This site asks a binder to cover a long, greasy helical surface while also meeting charged and polar groups that are costly to bury without a partner. The target is lipoprotein signal peptidase from Gammaproteobacteria, a membrane enzyme, and the binder is a 72-residue miniprotein with two helices. All structures and outcomes here come from computation, and none from measurement.

Target sequence: MPNIQFFSNLFDIMQERKKTSQLSWLWLSAFIIVLDYLSKWWMTLWLDKTRIVSVFPCLNFILTHNFGAAFSFLGQASGWQRWVFSAISGIVSIYLIRLLYRGGLNNGVACAVSLILGGAIGNLYDRLSLGYVIDFIDFCLGYWHFATFNLADTAISIGAVLWIVSSYKHDKK

Starting binder: PSPEHRAVRAFIQSLKDGIFIMLRQDHDAKVEAGNRPEPDEMRMKQAMTTMMELEALLYVVNHMEAEAKAAE

Predicted starting complex, target first:
Amino acid sequence: MPNIQFFSNLFDIMQERKKTSQLSWLWLSAFIIVLDYLSKWWMTLWLDKTRIVSVFPCLNFILTHNFGAAFSFLGQASGWQRWVFSAISGIVSIYLIRLLYRGGLNNGVACAVSLILGGAIGNLYDRLSLGYVIDFIDFCLGYWHFATFNLADTAISIGAVLWIVSSYKHDKK
Amino acid sequence: PSPEHRAVRAFIQSLKDGIFIMLRQDHDAKVEAGNRPEPDEMRMKQAMTTMMELEALLYVVNHMEAEAKAAE
């Protein structure tokens, strides 16, 4: 009964979020996941692949599909990138949920974990369902247009910085 | 769990290093050429975003390894 036990354990974790540990932080992760999904859905309806909407001189909305361009040095168009990222993100997501379940994190680290989890799942959803990640925020600063990203990426980046900062302060206790 | 964590970490690190080299070579080529964004600019921006995600995932994997080692 491994599959049934797995789903039963997951359901129990969700039920216990109301009682103890830091699983209540999963609400933040869920919020990030919902915002990420809705923002991607809205931008897909509003933009097409050729449309560019300039909001400010350095802020544009451009719909793009990120197939993991980082892997282009290994090969082209194979599609294996989605499965590698999905596996890693899945493992990391399970670990982050376990951290929140065990508790003992300071609030900054718990927030960081929840942000990274939400963003990782948001991008994981795109990779599993579409085969690519939807990016729509085009930003420049000092360099022309240095990155195109989404809300999931934002949550992951903020979460990583917050975790590092909060871990340093944790040592002071 | 320790060998598996090290394998994932090493894989992520080598992807990150490969991306960094690719981004560096693109930047150097743009500087040499007098620098306008080209059609490949979108691909490089996506690589940067992917690099940022990999950095965050690597941080988490390193935390997993450190925790597993402390439990030994």

In the starting model, the binder's first helix rests on hydrophobic target residues, including V84 and I88. Its second helix runs from the target's strands around D138 and H145, past R127 and D153, to a helical patch around Y95. Each design is made from the best design so far and compared with it.

The first design replaces K with S at position 45, and is predicted to match the starting binder. In the second helix, K45 forms a salt bridge with the target's D138 and lies against H145 and A147. Serine gives up the bridge but keeps that packing, and hydrogen-bonds to T148 and the strand backbone. The new bonds may offset the lost charge pair. K45 stays.

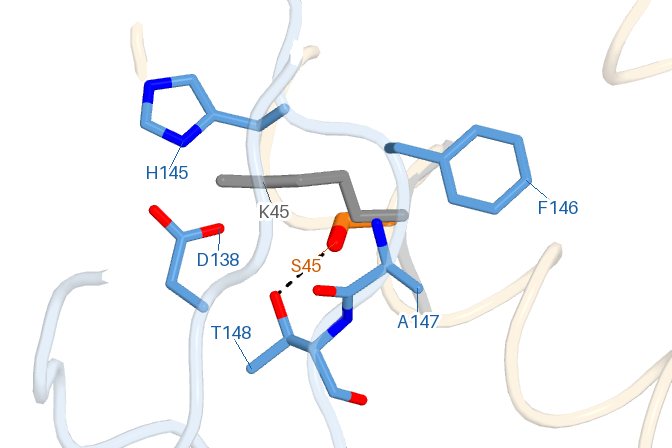
K to S at position 45 beside the target's D138, H145, A147 and T148, with the old side chain gray, the new one orange and target residues blue. Throughout, dashed lines are the polar contacts of just the one model drawn; the discussion ignores those that don't recur across predictions.

Changing I to L at position 19 and E to A at position 41 leaves the modelled binder about as sticky as before. In the first helix, leucine touches the target's A70 just as isoleucine does. In the second, alanine loses the glutamate's contact with the target's H145, which appears dispensable. Neither replacement is kept.

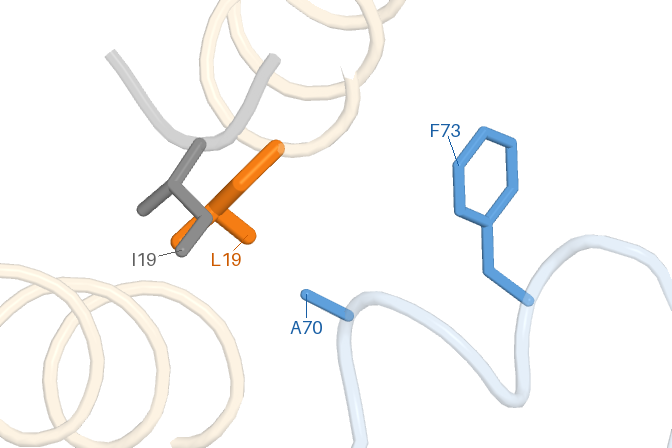
I to L at position 19, near the target's A70 and F73.

With L to N at position 15 and T to L at position 50, predicted binding strength holds steady. L15 lies against the target's F71, whereas the polar asparagine only grazes F73 and F85. Position 50 keeps the target's F85 and trades A70 for G68, while the binder's V8 picks up I88. Small gains and losses may cancel, and the starting binder remains the reference.

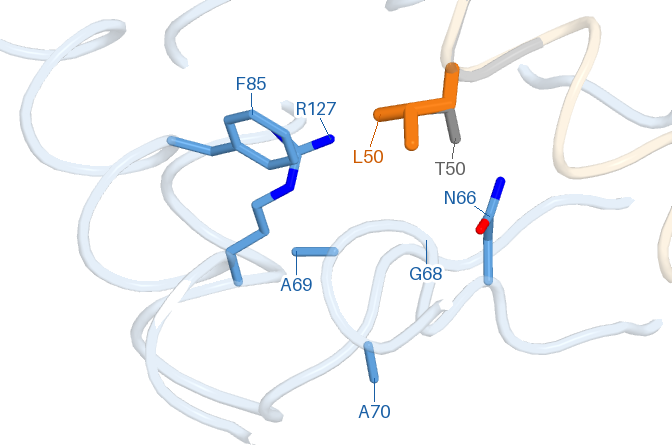
T to L at position 50, with the target's G68, A70 and F85.

Incorporating N to S at position 35 is not expected to alter affinity. Neither side chain holds a steady contact with the target from this spot in the first helix. A few contacts shift elsewhere to no net effect, and the replacement is dropped.

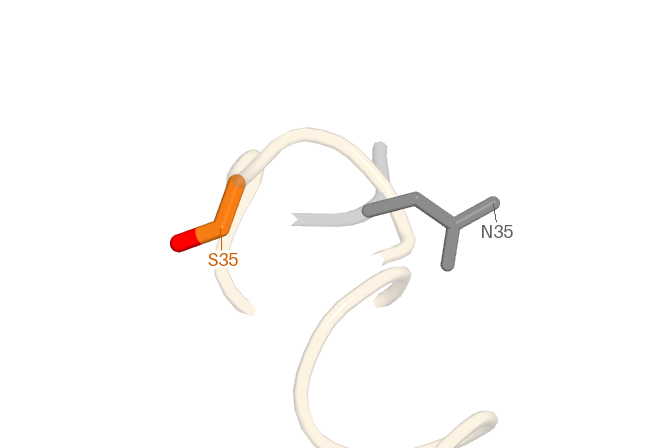
N to S at position 35, with the old binder laid onto the new pose and no target residue near enough to draw.

Next come R to E at position 36 and E to I at position 67, and the predicted verdict is a loss. The binder's R36 sits in a loop with no lasting target contact, but its E67 hydrogen-bonds to the target's Y95 and pairs with R102. Isoleucine can do neither. The variant cannot be placed reliably on the target and is set aside. Position 67 is the likelier cause, though this pair alone cannot show it.

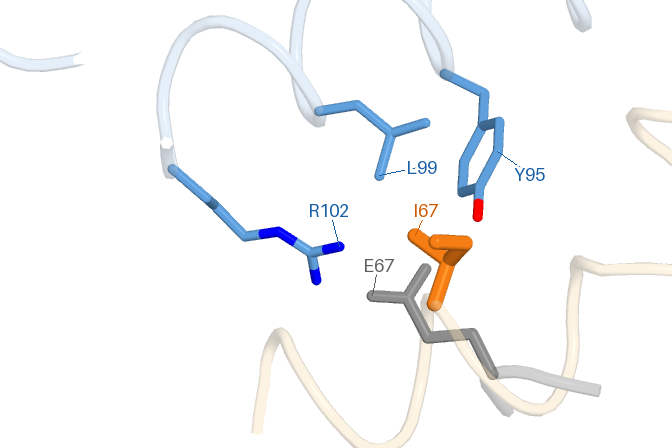
E to I at position 67, laid onto the earlier design's pose beside the target's Y95, L99 and R102.

The design with only E to L at position 67 is a worse predicted binder than the best design so far. It too has no dependable pose, and this time one replacement is responsible. A purely hydrophobic side chain seems a poor neighbour for the hydroxyl of the target's Y95 and the charge of R102. E67 stays.

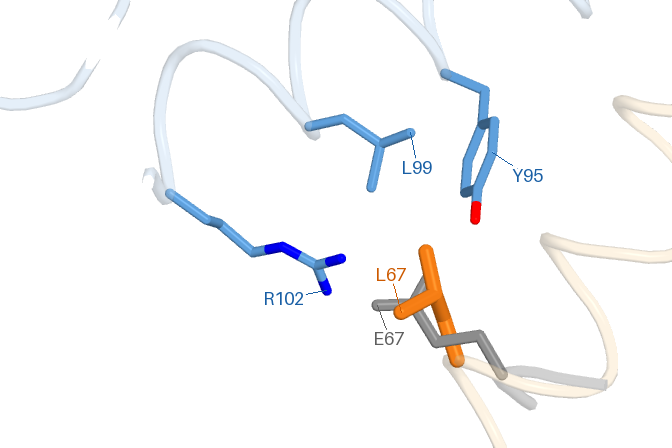
E to L at position 67, laid onto the earlier design's pose beside the target's Y95, L99 and R102.

Replacing E with I at position 53 leaves the best design so far ahead in predicted binding. Midway along the second helix, E53 forms a salt bridge with the target's R127 and touches I156, while sitting close to the like charge of D153. Isoleucine would remove that repulsion, yet the model finds no convincing placement. Covering this charged patch with hydrocarbon probably costs more than it saves.

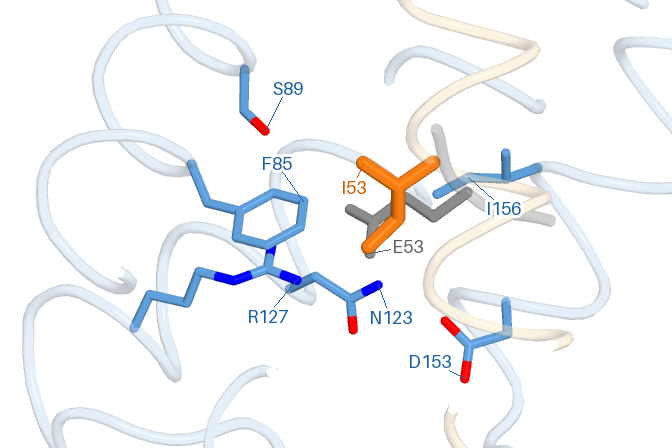
E to I at position 53, laid onto the earlier design's pose near the target's R127, D153 and I156.

Combining E to V at position 53 with L to A at position 57 renders the binder less sticky in the model. Valine again offers the target's R127 no polar partner, and alanine shortens the side chain that rests on the target's V92. The pose is uncertain and the two effects cannot be separated. Both replacements are discarded.

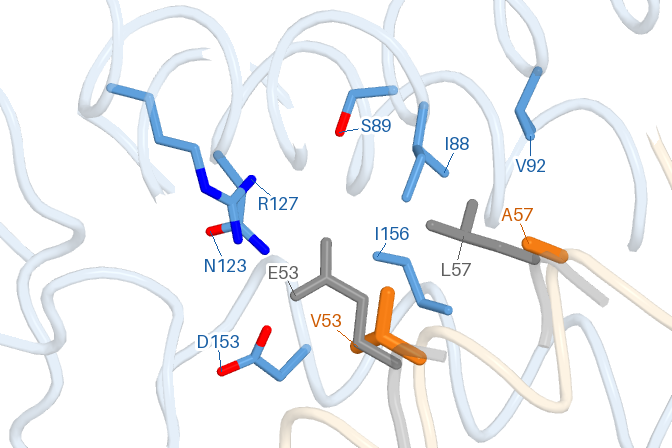
E to V at position 53 and L to A at position 57, with the target's V92, R127, D153 and I156.

For E to D at position 53, computed binding strength persists. The shorter acid loses both the bridge to the target's R127 and the contact with I156, and is still close to D153. That particular bridge is therefore not essential, and an acidic, or at least polar, group in the region may be what counts. E53 is retained.

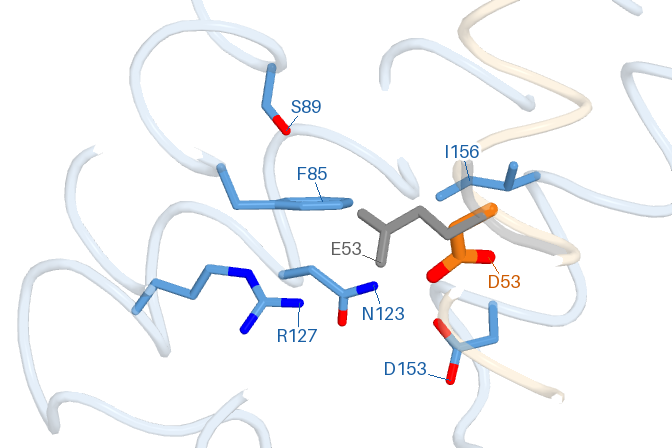
E to D at position 53, near the target's N123, R127, D153 and I156.

Introducing K to Q at position 45 should, by prediction, leave affinity unchanged. Glutamine exchanges the salt bridge for hydrogen bonds to the target's D138 and T148, and lies along H145, F146 and A147. As with serine, a neutral hydrogen-bonding group seems able to stand in for the charge. The starting binder is still the best design so far.

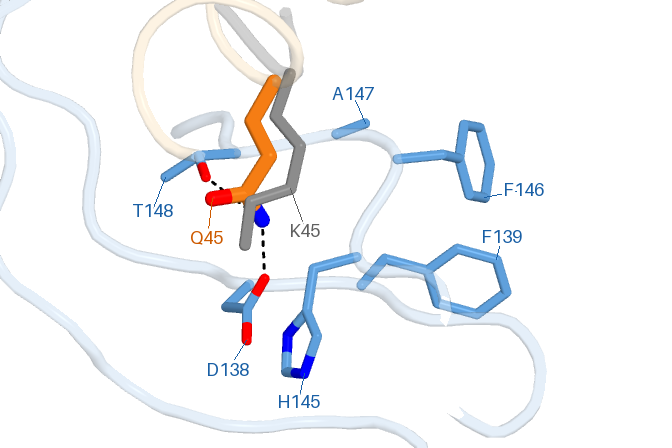
K to Q at position 45, with the target's D138, H145, F146, A147 and T148.

For E to Y at position 41 together with L to H at position 57, the predicted verdict is a gain. Tyrosine lies against the target's H145, as the glutamate did, but offers an aromatic face. Histidine keeps the leucine's contact with the target's V92, adds I88 and hydrogen-bonds to S89, which plausibly suits a hydroxyl set among greasy residues. The binder's M42 and K45 also reach the target's T148. Neither replacement can be credited alone, and both are carried forward.

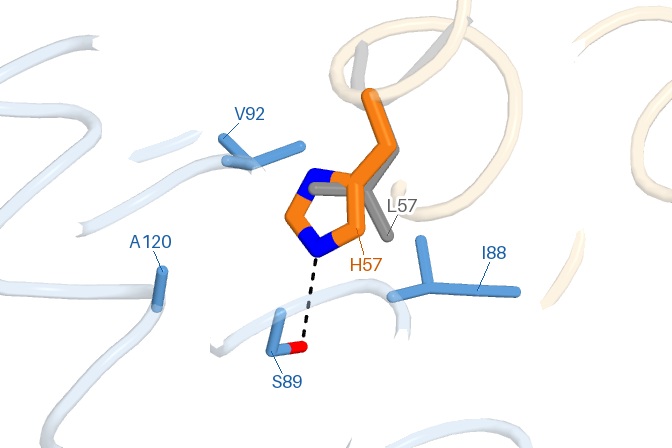
L to H at position 57, among the target's I88, S89 and V92.

The variant with H to K at position 57 is a far worse predicted binder than this new best design. No trustworthy pose remains. Leucine and histidine can both pack here without a charge, whereas lysine would probably press one against the target's I88 and V92, with R127 in the vicinity. H57 stays.

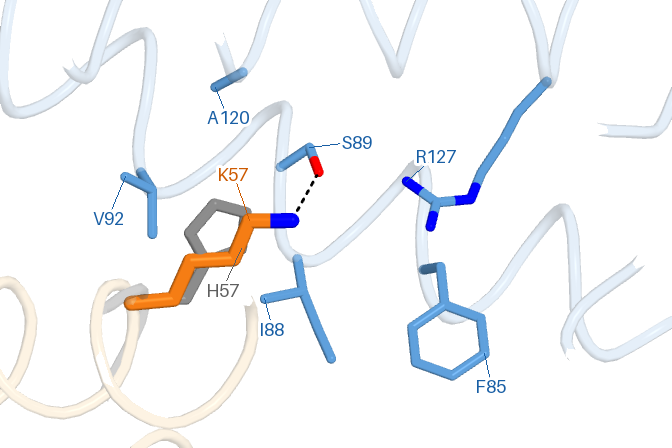
H to K at position 57, with the target's I88, S89, V92 and R127.

If M becomes N at position 42 and A becomes L at position 47, the best design so far is matched in predicted binding. Asparagine loses the methionine's hold on the target's T64 and T148, while leucine reaches A69 from a position that had no stable contact in this background. The binder's M22 gains the target's F73 and some other contacts lapse. The exchange looks even and is not adopted.

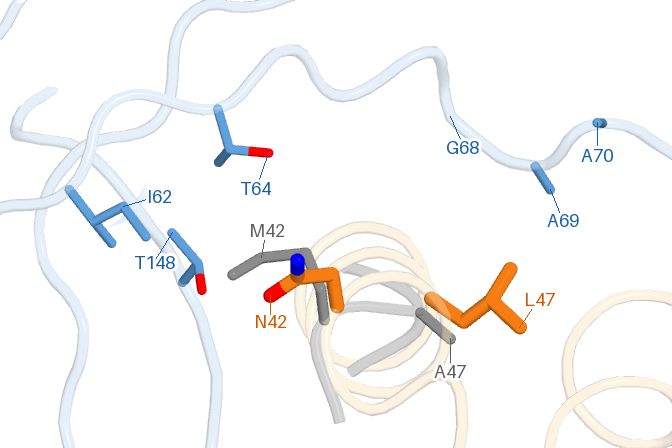
M to N at position 42 and A to L at position 47, near the target's T64, A69 and T148.

Pairing K to D at position 45 with E to Y at position 53 makes the modelled binder far less sticky. Aspartate would face the target's D138 with a like charge. Tyrosine would put a bulky ring where the glutamate pairs with the target's R127 and now hydrogen-bonds to N123. Either could explain the lack of a credible pose, and neither is kept.

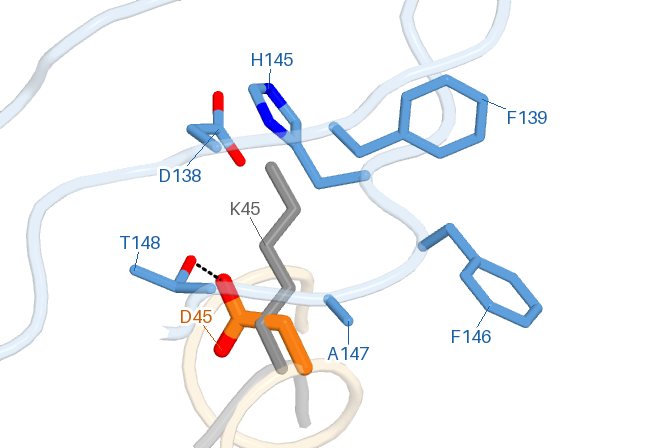
K to D at position 45, beside the target's D138, H145 and T148.

With Q to R at position 46 and E to H at position 53, predicted binding strength shrinks sharply. The binder's Q46 hydrogen-bonds to the backbone of the target's H65 and nestles against N66, a fit that the longer arginine may spoil. Histidine removes the acid beside the target's R127. With no settled pose the blame cannot be divided, and the pair is dropped.

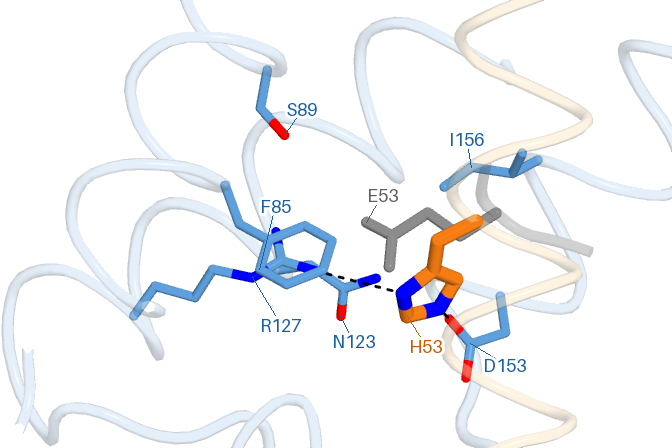
E to H at position 53, near the target's N123, R127 and D153.

Incorporating T to R at position 50 is predicted to boost affinity greatly. The threonine hydrogen-bonds to the target's N66 and touches F85. Arginine keeps the bond, leaves F85 and packs along N66 and G68. The first helix also resettles: the binder's F11 and L15 meet the target's I91, and I19 takes over I88 from F11 and I12. A long side chain that can both pack and donate hydrogen bonds may seat the binder better, though these contacts do not fully explain so large a gain. R50 is carried forward.

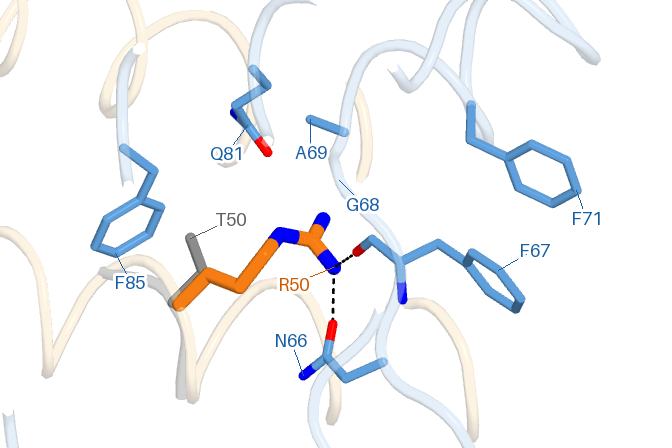
T to R at position 50, with the target's N66, G68 and F85.

For M to V at position 48, the computed verdict is neutral. Methionine rests on the target's F146, while the shorter valine only brushes F146 and A147. In this model the binder's R50 leaves G68 and forms salt bridges with the target's D135 and D153, suggesting that acids within its reach may also favor arginine. M48 stays.

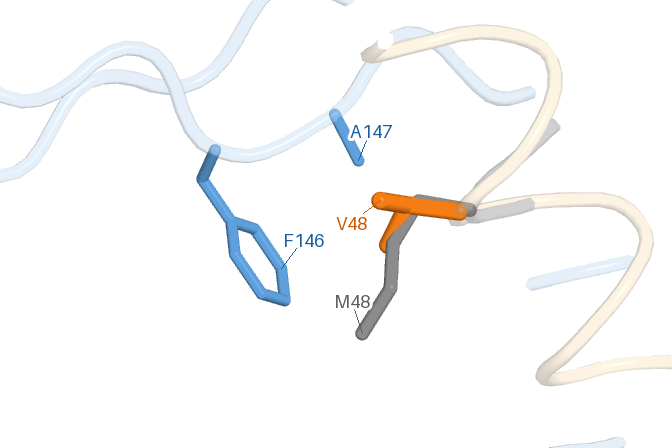
M to V at position 48, beside the target's F146 and A147.

The design with L to Y at position 54 and E to K at position 67 is predicted to bind about as well as the best design so far. Tyrosine keeps the leucine's contact with the target's F85. Lysine loses the bonds to the target's Y95 and R102 and merely skims Y95, while the binder's R50 again finds D135. Position 67 may thus need a water-friendly side chain more than a salt bridge, although the second replacement and changed background could mask a cost. Neither is kept.

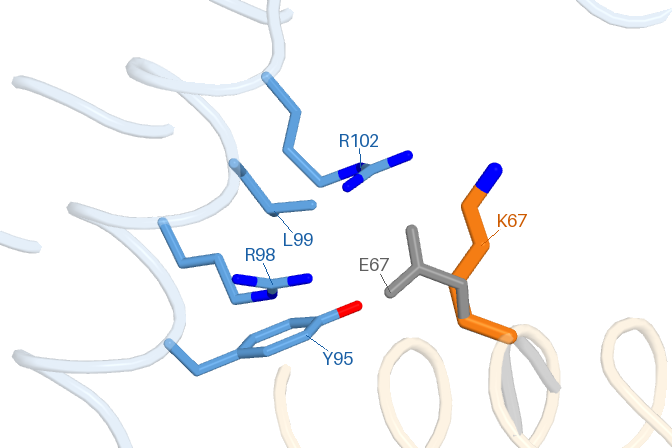
E to K at position 67, near the target's Y95, R98 and R102.

The best design overall carries E to Y at position 41, T to R at position 50 and L to H at position 57. It has a confidently modelled interface and is predicted to bind far better than the starting binder.

Final binder: PSPEHRAVRAFIQSLKDGIFIMLRQDHDAKVEAGNRPEPDYMRMKQAMTRMMELEAHLYVVNHMEAEAKAAE

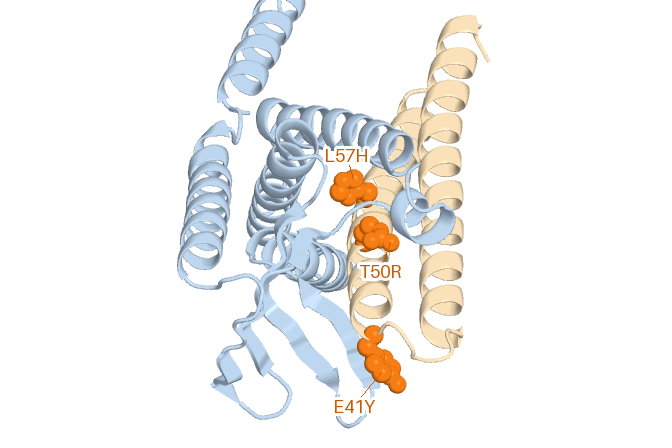
The whole final complex, with the target pale blue, the binder pale orange and the side chains that differ from the start as orange spheres.

The predictions favor a second helix with polar groups at specific points in a hydrophobic face. Binder position 50 does best with arginine beside the target's N66, the clearest single gain. Position 53 favors an acid near the target's R127. Position 57 suits an uncharged side chain that packs on V92, with histidine also reaching S89, a gain seen only together with tyrosine at position 41. Position 45 accepts lysine, glutamine or serine against the target's strands, and position 67 appears to want a polar side chain.

Around these, the binder's F11, L15, I19 and M22 cover the target's helix from W80 to I91, and Y59, V60, H63 and M64 cover the patch around Y95 and W163. Most of these positions are untested, so their support comes from the modelled contacts alone. The predictions argue against aliphatic side chains at positions 53 and 67 and lysine at position 57. On evidence from paired replacements only, they also discourage rings at position 53, an acid at position 45 and arginine at position 46.